Biochemist: The target is NADH dehydrogenase [ubiquinone] 1 alpha subcomplex assembly factor 3 from Phytophthora, or possibly one domain of it.

Its sequence is: MLNGTAKVSITEYDEGGFVINNVNMRGGVALFSEIAMLWKPKRMEDITSEHLAVFTVANPPIEILILGCGERISHTLDPKLKEMLKVNGIVVEYLDTVNACATFNILNAEDRRVAAALLPYDPNAAPDVLEPSS

The starting minibinder, 79 residues long, is: MLTPKERRKKLKELLKVAKEYDKARKEGASEEELKKYKEEIIQLLVELGLMQKDKKEKYMEIIPLYVSMAISEQAQINN

Predicted structure:
């Protein structure tokens, strides 16, 4: 979890992760205006309602969810998931992960009500998100 | 309104409580004890301005997922 004193900006990426505010994050990421967290899904088909629920409760409320689909867009969310987001006032914008990074950076810097859910470019290059050890 | 320093301190406190919650849950703490952690996490989220105030009940349902995301560690990469 990044320090929440600066706008989140993705400065670099590679096949398996992202550099966000100079912090190297491996795997998928969930991005808010000033918070970044690891996000477990690696592929579009891995996304469940639980993975998306965090966007529905965030403050300030999210109006646009940038969904970085990996290397390319092959399909979209299950209609039930899209409707769940819509009921909470959230419209999904599907982009490949590279374009999703640029788009999020622009919209977030403009203080838009945006979040991002970014799948890694290549799911095979990303580590699994592990349960923390105690 | 939190200053940047106060915000960083409170985020660190949130992470600490999240780790304590996860440890207690894995060690089989009672529902009452786990509820105390969840309430503390929610209070910190409200103070940080990260949670919509009218969504507290929904947040209680997703606390295990939120904690998992907040304190997650990467798997070791073998390639």
């Amino acid at each position: 979890m990044l320090n929440g004193t600066a706008k989140v900006s993705i400065t670099e990426y590679d096949e398996g992760g992202f550099v966000i505010n100079n912090v190297n994050m491996r795997g998928g990421v969930a991005l808010f205006s000033e918070i970044a967290m690891l996000w477990k899904p690696k592929r579009m088909e891995d996304i469940t309602s639980e993975h998306l629920a965090v966007f529905t409760v965030a403050n300030p409320p999210i109006e646009i969810l940038i969904l970085g689909c990996g290397e390319r867009i092959s399909h979209t969310l299950d209609p039930k998931l899209k409707e769940m987001l819509k009921v909470n006032g959230i419209v999904v914008e599907y982009l490949d992960t590279v374009n999703a990074c640029a788009t999020f950076n622009i919209l977030n810097a403009e203080d838009r009500r945006v979040a991002a859910a970014l799948l890694p470019y290549d799911p095979n290059a990303a580590p699994d998100v592990l349960e923390p050890s105690s | 309104m939190l200053t940047p320093k106060e915000r960083r301190k409170k985020l660190k406190e949130l992470l600490k409580v999240a780790k304590e919650y996860d440890k207690a849950r894995k060690e089989g703490a009672s529902e009452e004890e786990l509820k105390k952690y969840k309430e503390e996490i929610i209070q910190l989220l409200v103070e940080l301005g990260l949670m919509q105030k009218d969504k507290k009940e929904k947040y209680m349902e997703i606390i295990p997922l939120y904690v998992s995301m907040a304190i997650s560690e990467q798997a070791q990469i073998n390639n």

What is the site like?

Structural biologist: It spans target strands bearing Val23, Met25, Met37 and Leu38, a helical stretch with Glu50, His51, Val54 and Val57, and loops carrying Glu34, Ile35 and Asn59. The structures are modeled, so every effect on binding is a prediction rather than a measurement.

Biochemist: What happens when the binder's loop residue leucine 50 goes to glutamine?

Structural biologist: The starting design cannot be placed reliably on the target, so Leu50 has no known partners. Predicted affinity falls. The mutant's placement is also uncertain, leaving no contacts to explain why.

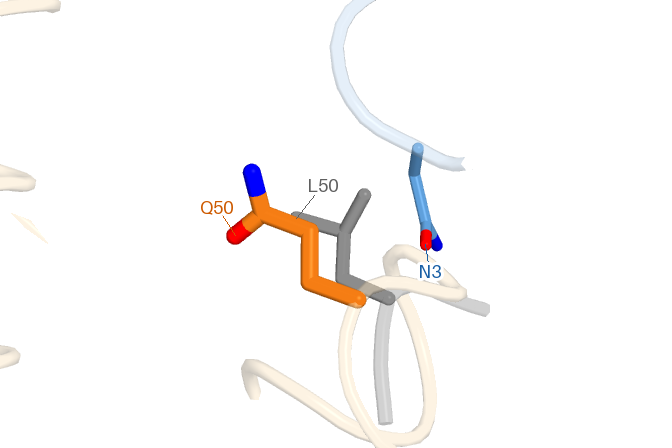
Leucine 50 to glutamine near target Asn3, with the old binder overlaid on the new pose, the old side chain gray, the new orange and target residues blue. Throughout, dashed lines are the polar contacts of just the one model drawn; the text goes by what most predictions agree on, which may be fewer bonds.

Biochemist: And methionine 51 to leucine with glutamine 52 to serine?

Structural biologist: Neither loop residue has dependable contacts beforehand. The pair is inferior by the score. There is still no settled binding mode, and the two effects cannot be separated.

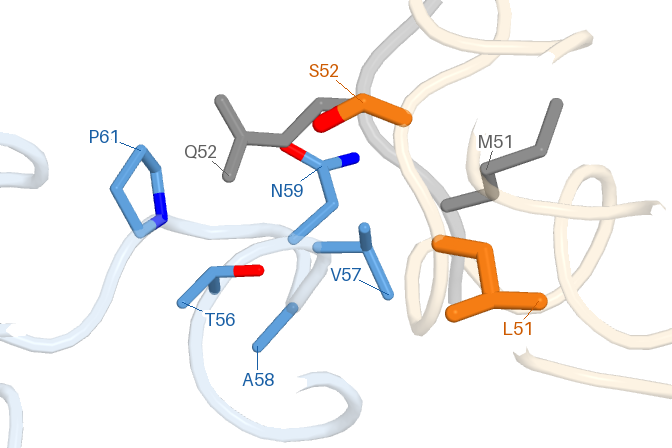
Methionine 51 to leucine and glutamine 52 to serine, with target Thr56, Val57, Asn59 and Pro61.

Biochemist: What about lysine 55 to arginine, in the loop, with methionine 69 to glutamine, in helix 3?

Structural biologist: Their original partners are likewise uncertain. This mutant is predicted to bind worse. One substitution keeps a charge and the other adds polarity, but without a trustworthy complex neither can be blamed.

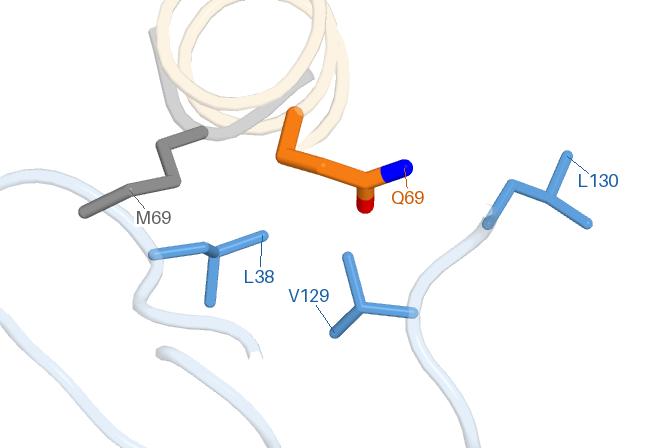
Methionine 69 to glutamine near target Leu38, Val129 and Leu130, with the old binder overlaid on the new pose.

Biochemist: How does glycine 49 to tyrosine fare?

Structural biologist: Gly49 is another loop residue with no assignable contacts. Predicted affinity falls, so the starting design remains the parent. Tyrosine may restrict a turn that glycine allows, though the unresolved placement makes that a guess.

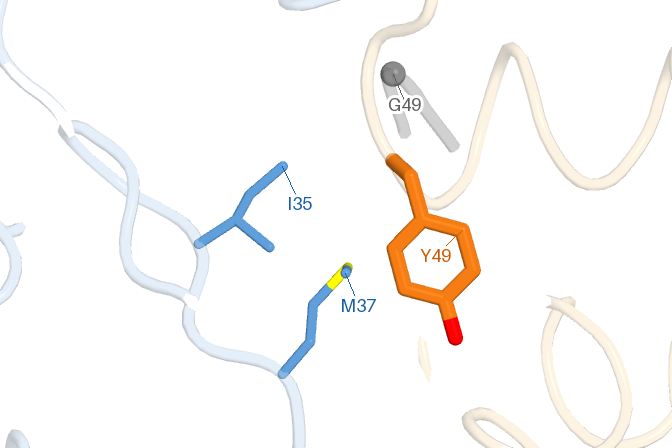
Glycine 49 to tyrosine near target Ile35 and Met37, with the old binder overlaid on the new pose.

Biochemist: What does alanine 70 to leucine do?

Structural biologist: Ala70 sits in helix 3, with no established partner. Predicted affinity rises sharply, and this mutant becomes the parent. The binder now has a defined position, although Leu70 only grazes target Met37. So light a contact hardly explains the gain; leucine may help organize the helix and the following loop.

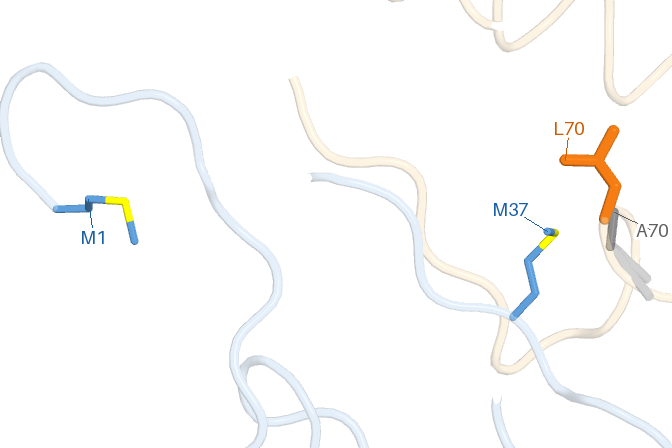
Alanine 70 to leucine, with target Met1 and Met37.

Biochemist: On that parent, what about glutamine 74 to tyrosine with glutamine 76 to tyrosine?

Structural biologist: Both lie in the binder's C-terminal loop. Gln74 rests against target Met25 and Leu38 and hydrogen-bonds to the Arg26 backbone. Gln76 touches target Val23, bonds to the Ile20 backbone and pairs main chains with Ala36.

The mutant is predicted to bind worse. Tyr74 keeps only Leu38, while Tyr76 trades the Ile20 bond for contacts with target Ala6, Val8 and Asn21. The glutamines' bonds to the target backbone may be worth more than their replacements, though neither substitution is isolated.

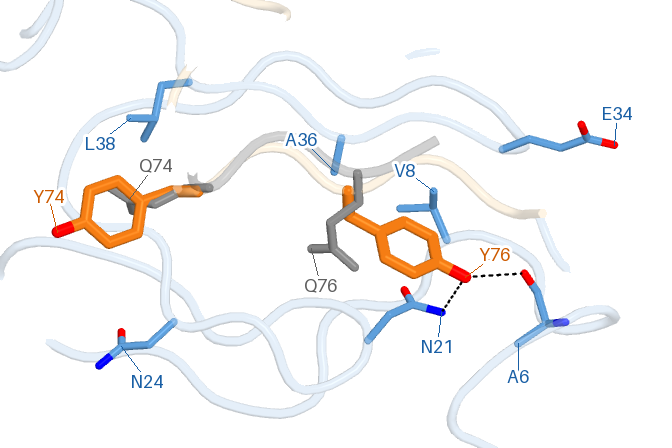
Glutamine 74 to tyrosine and glutamine 76 to tyrosine, with target Ala6, Val8, Asn21, Ala36 and Leu38.

Biochemist: And tyrosine 59 to tryptophan?

Structural biologist: Tyr59, in helix 3, leans on target Val57. Predicted affinity falls steeply. Tryptophan keeps that contact and adds a hydrogen bond to the Val57 backbone, but the binder shifts, separating its Met69 from target Val54 and breaking its Lys26 salt bridge to target Glu131. The larger ring probably fits only at the expense of other contacts.

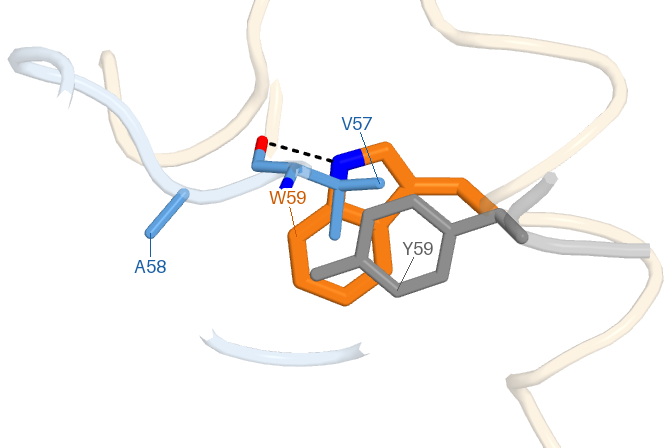
Tyrosine 59 to tryptophan, with target Val57 and Ala58.

Biochemist: What about methionine 69 to tyrosine?

Structural biologist: In this parent, Met69 lies against target Met37 and Val54. The mutant is far inferior by the score and has no reliable docking position. A rigid ring plausibly cannot fit where flexible methionine does.

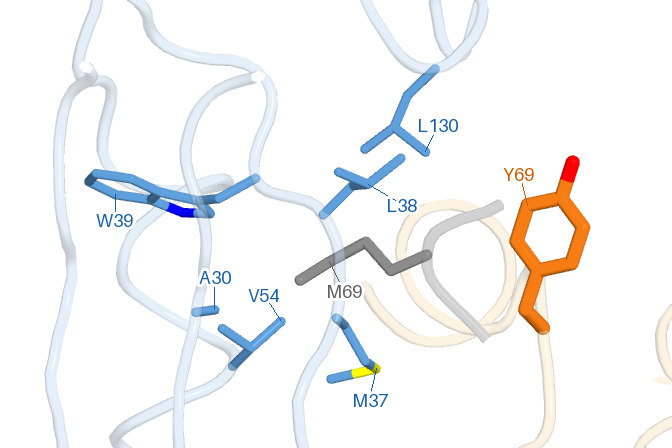
Methionine 69 to tyrosine, superimposed on the parent's pose, with target Met37, Leu38, Trp39 and Val54.

Biochemist: How about isoleucine 77 to lysine?

Structural biologist: Ile77, in the terminal loop, meets target Ile35. The mutant is predicted to bind much worse. Lys77 merely brushes target Met1, the binder moves, and its Gln74, Ala75 and Gln76 each lose a contact. Putting a charge in place of a hydrophobic partner likely unseats the loop.

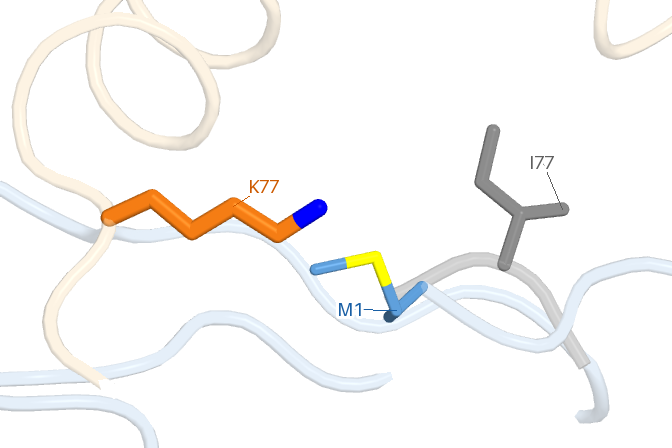
Isoleucine 77 to lysine near target Met1, with the old binder overlaid on the new pose.

Biochemist: What comes of lysine 58 to glutamate with glutamate 61 to lysine?

Structural biologist: Both are in helix 3, where Lys58 contacts target Val57 and Glu61 has no consistent target partner. Predicted affinity rises, and both substitutions join the parent. Glu58 only skims Val57 and Lys61 makes no lasting contact, while binder Pro64 gains target Ser133. The contacts offer little explanation; rearranged charges might favor the helix, but neither substitution earns separate credit.

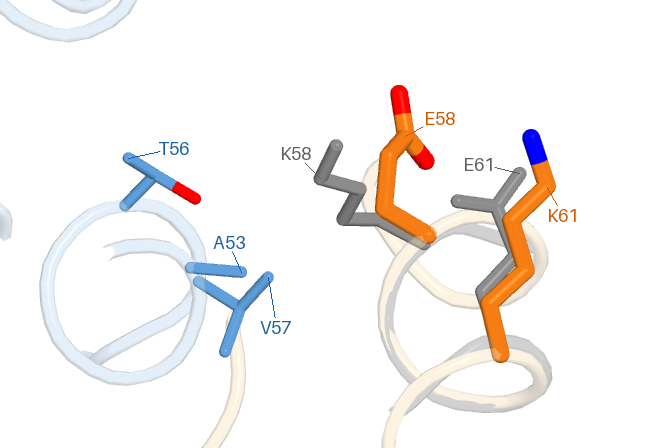
Lysine 58 to glutamate and glutamate 61 to lysine, with target Ala53, Thr56 and Val57.

Biochemist: And lysine 55 to isoleucine with leucine 70 to tyrosine?

Structural biologist: Lys55 lies along target Val57 and hydrogen-bonds to Asn88, while Leu70 lightly touches target Met37. Predicted affinity falls a long way, and the binder's placement becomes uncertain. Isoleucine cannot make that side-chain bond, and tyrosine may be too bulky at 70; either or both could be responsible.

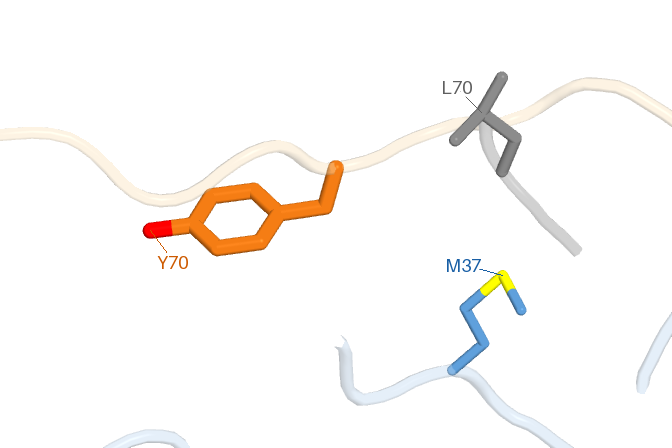
Leucine 70 to tyrosine, superimposed on the parent's pose, with target Met37.

Biochemist: What does serine 72 to methionine do?

Structural biologist: Ser72, in the terminal loop, just reaches target Leu38 and Leu130. By the score, the mutant is greatly inferior. Met72 settles against target Leu38 and Val129, but the binder shifts and its Gln74 loses Met25, Arg26 and Leu38. The longer side chain seems to compete with Gln74 for this surface.

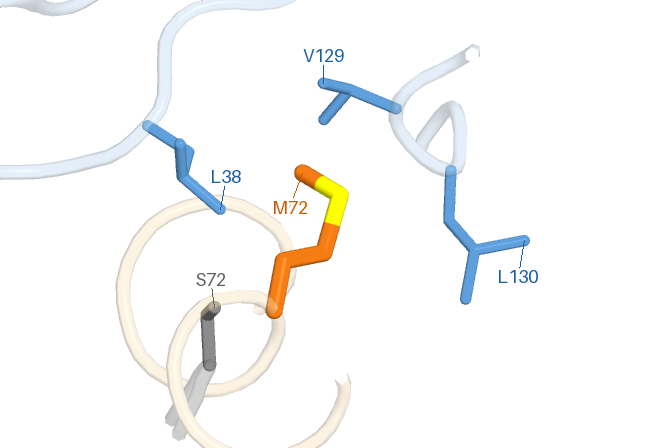
Serine 72 to methionine, with target Leu38, Val129 and Leu130.

Biochemist: And leucine 65 to phenylalanine?

Structural biologist: Leu65, in helix 3, sits against target Glu50 and His51. Predicted affinity falls heavily. Phe65 retains only Glu50. Although binder Tyr66 gains target Val54, contacts with target Glu131, Ser133 and the Ala6 backbone are lost. The flat ring probably fits this patch less well than leucine.

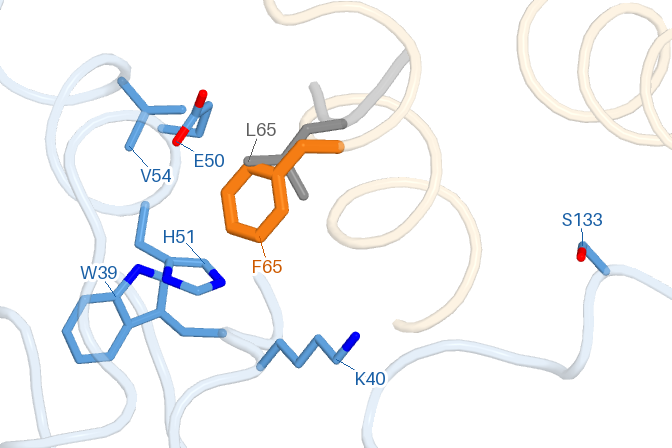
Leucine 65 to phenylalanine, with target Trp39, Glu50, His51, Val54 and Ser133.

Biochemist: How does methionine 69 to isoleucine compare with the parent?

Structural biologist: Met69 still spans target Met37 and Val54 in the parent. The mutant is predicted to bind far worse, with no dependable arrangement on the target. Together with the tyrosine result, this suggests that the position needs methionine's unbranched reach as well as hydrophobicity.

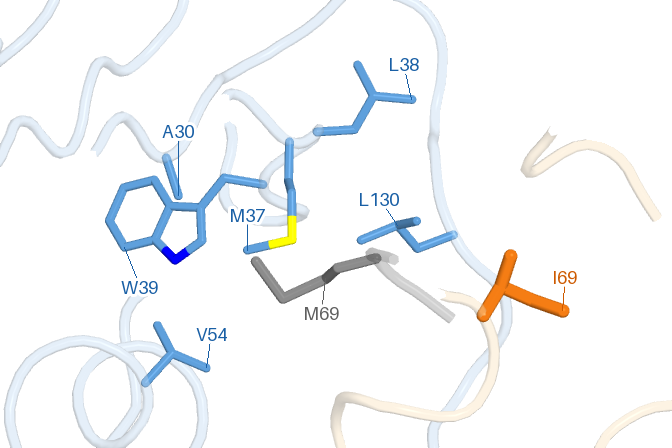
Methionine 69 to isoleucine, superimposed on the parent's pose, with target Met37, Leu38, Trp39 and Val54.

Biochemist: What about serine 72 to tryptophan?

Structural biologist: The serine has only its glancing contacts with target Leu38 and Leu130. Predicted affinity falls sharply. Trp72 covers target Leu38 and Asp128 through Glu131, yet the binder moves and its Gln74 again loses Met25 and Arg26. Both large replacements apparently gain local packing by displacing something more useful.

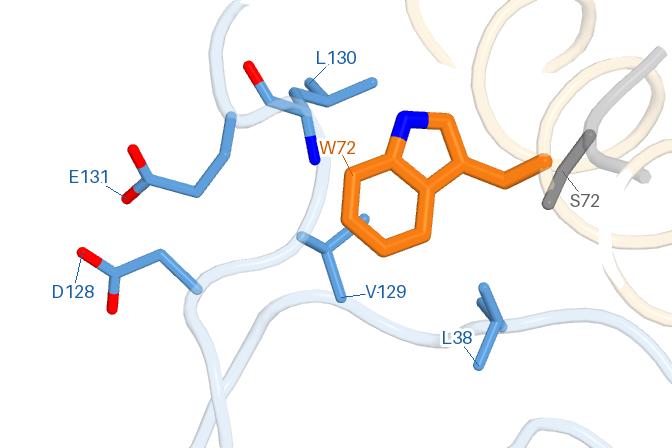
Serine 72 to tryptophan, with target Leu38 and Asp128 through Glu131.

Biochemist: And arginine 7 to tyrosine, in helix 1?

Structural biologist: Arg7 makes marginal contact with target Glu34. The mutant is far inferior by the score and cannot be positioned with confidence. Losing a positive charge near the glutamate may matter, but that faint contact does not explain so large an effect.

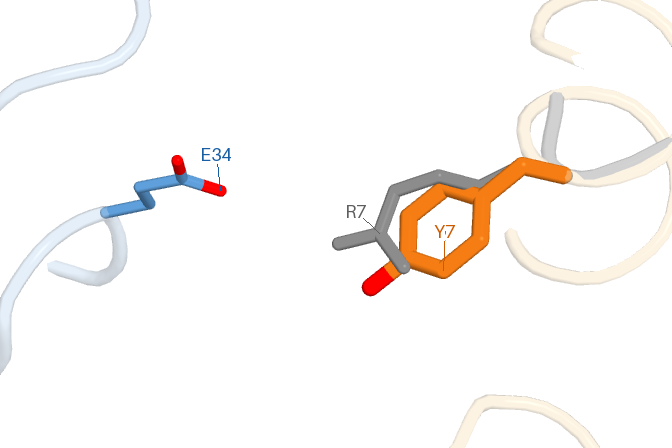
Arginine 7 to tyrosine, superimposed on the parent's pose, with target Glu34.

Biochemist: What happens with alanine 75 to glutamine?

Structural biologist: Ala75, in the terminal loop, brushes target Ala36 and Met37. This mutant is predicted to bind much worse. Gln75 instead grazes target Val23 and Asn24, and the shifted binder gives up contacts with His51, Glu131 and Ser133. A small residue probably lets the loop lie close to the target strand.

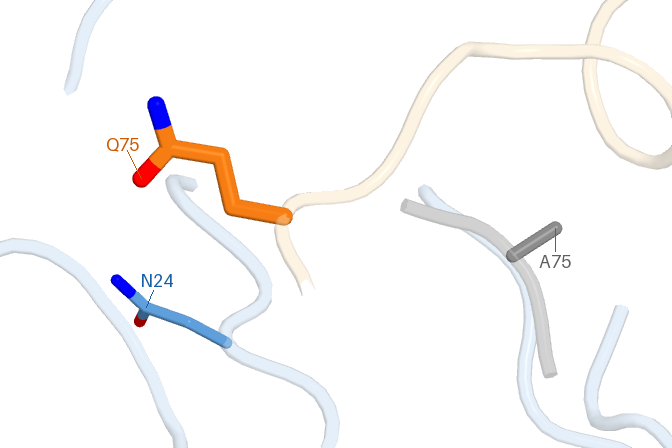
Alanine 75 to glutamine near target Asn24, with the old binder overlaid on the new pose.

Biochemist: How about asparagine 78 to valine?

Structural biologist: Near the binder's end, Asn78 touches target Ala6 and Glu34 and hydrogen-bonds to both backbones. Predicted affinity is essentially unchanged, so the parent keeps asparagine. Valine loses the Ala6 bond, preserves the main-chain bond to Glu34, and adds packing with target Lys7, Val8 and Asn21. The gains may simply offset the loss.

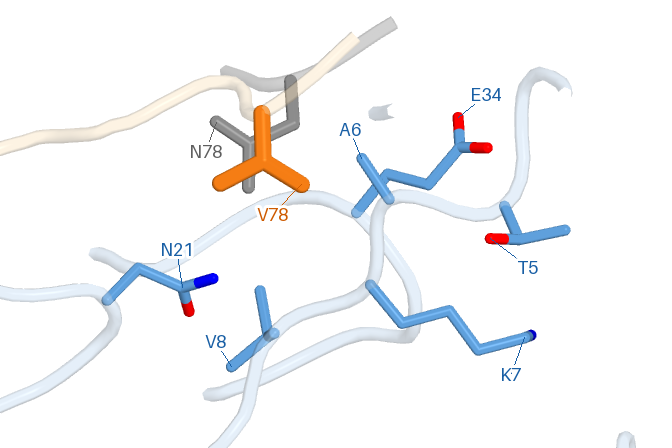
Asparagine 78 to valine, with target Ala6, Lys7, Val8, Asn21 and Glu34.

Biochemist: And tyrosine 59 to methionine?

Structural biologist: Tyr59 rests on target Val57. The mutant is superior by the score and becomes the parent. Met59 holds the same contact; elsewhere, binder Ile62 gains target Glu50, while binder Gln52 stops packing against Val57. Given the tryptophan result, a slimmer, flexible side chain probably lets helix 3 seat more comfortably.

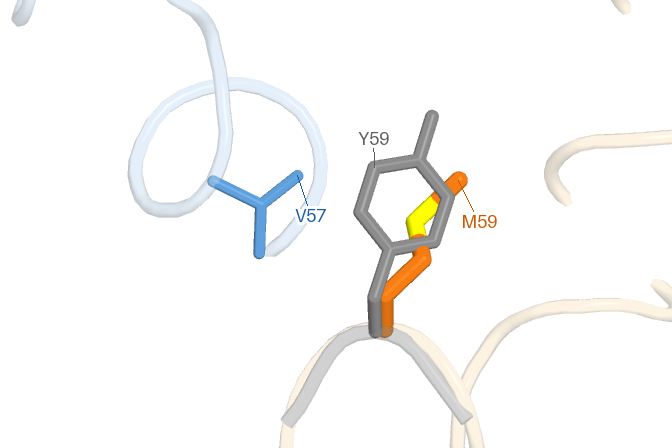
Tyrosine 59 to methionine, with target Val57.

Biochemist: Which design is best overall?

Structural biologist: The one combining alanine 70 to leucine, lysine 58 to glutamate, glutamate 61 to lysine and tyrosine 59 to methionine. It is predicted to bind far better than the start, with a confidently modeled interface.

Its sequence is: MLTPKERRKKLKELLKVAKEYDKARKEGASEEELKKYKEEIIQLLVELGLMQKDKKEEMMKIIPLYVSMLISEQAQINN

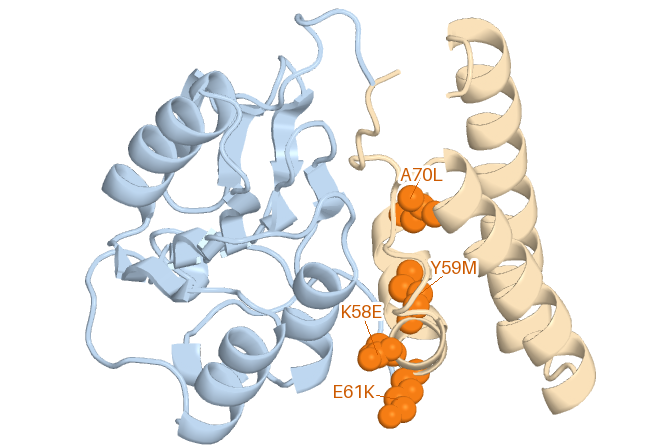
The whole final complex, with the target pale blue, the binder pale orange and side chains that differ from the start as orange spheres.

Biochemist: So what does this target want from a binder?

Structural biologist: The predictions favor nonaromatic hydrophobic side chains at the main contacts of helix 3: Met59 on target Val57, Ile62 on Glu50, Ala53 and Val54, Leu65 on Glu50 and His51, and Met69 on Met37 and Val54. Leucine is strongly favored over alanine at 70 despite little direct contact, and Glu58 with Lys61 is favored as a pair.

They also favor a terminal loop that hydrogen-bonds to the target backbone through Gln74 and Gln76, sets hydrophobic Ile77 on target Ile35, and stays small at 72 and 75. Position 78 accepts asparagine or valine. Binder Gly49, Leu50 and Gln52 add hydrogen bonds around target Thr56 to Asn59, while binder Lys55 reaches target Asn88 and binder Lys26 pairs with target Glu131. Arginine is preferred to tyrosine at 7.

The predictions argue against tryptophan at 59, phenylalanine at 65, a ring or branch at 69, lysine at 77, and bulk at 72 or 75. Extra contact at one position is a poor trade when it displaces the helix or terminal loop.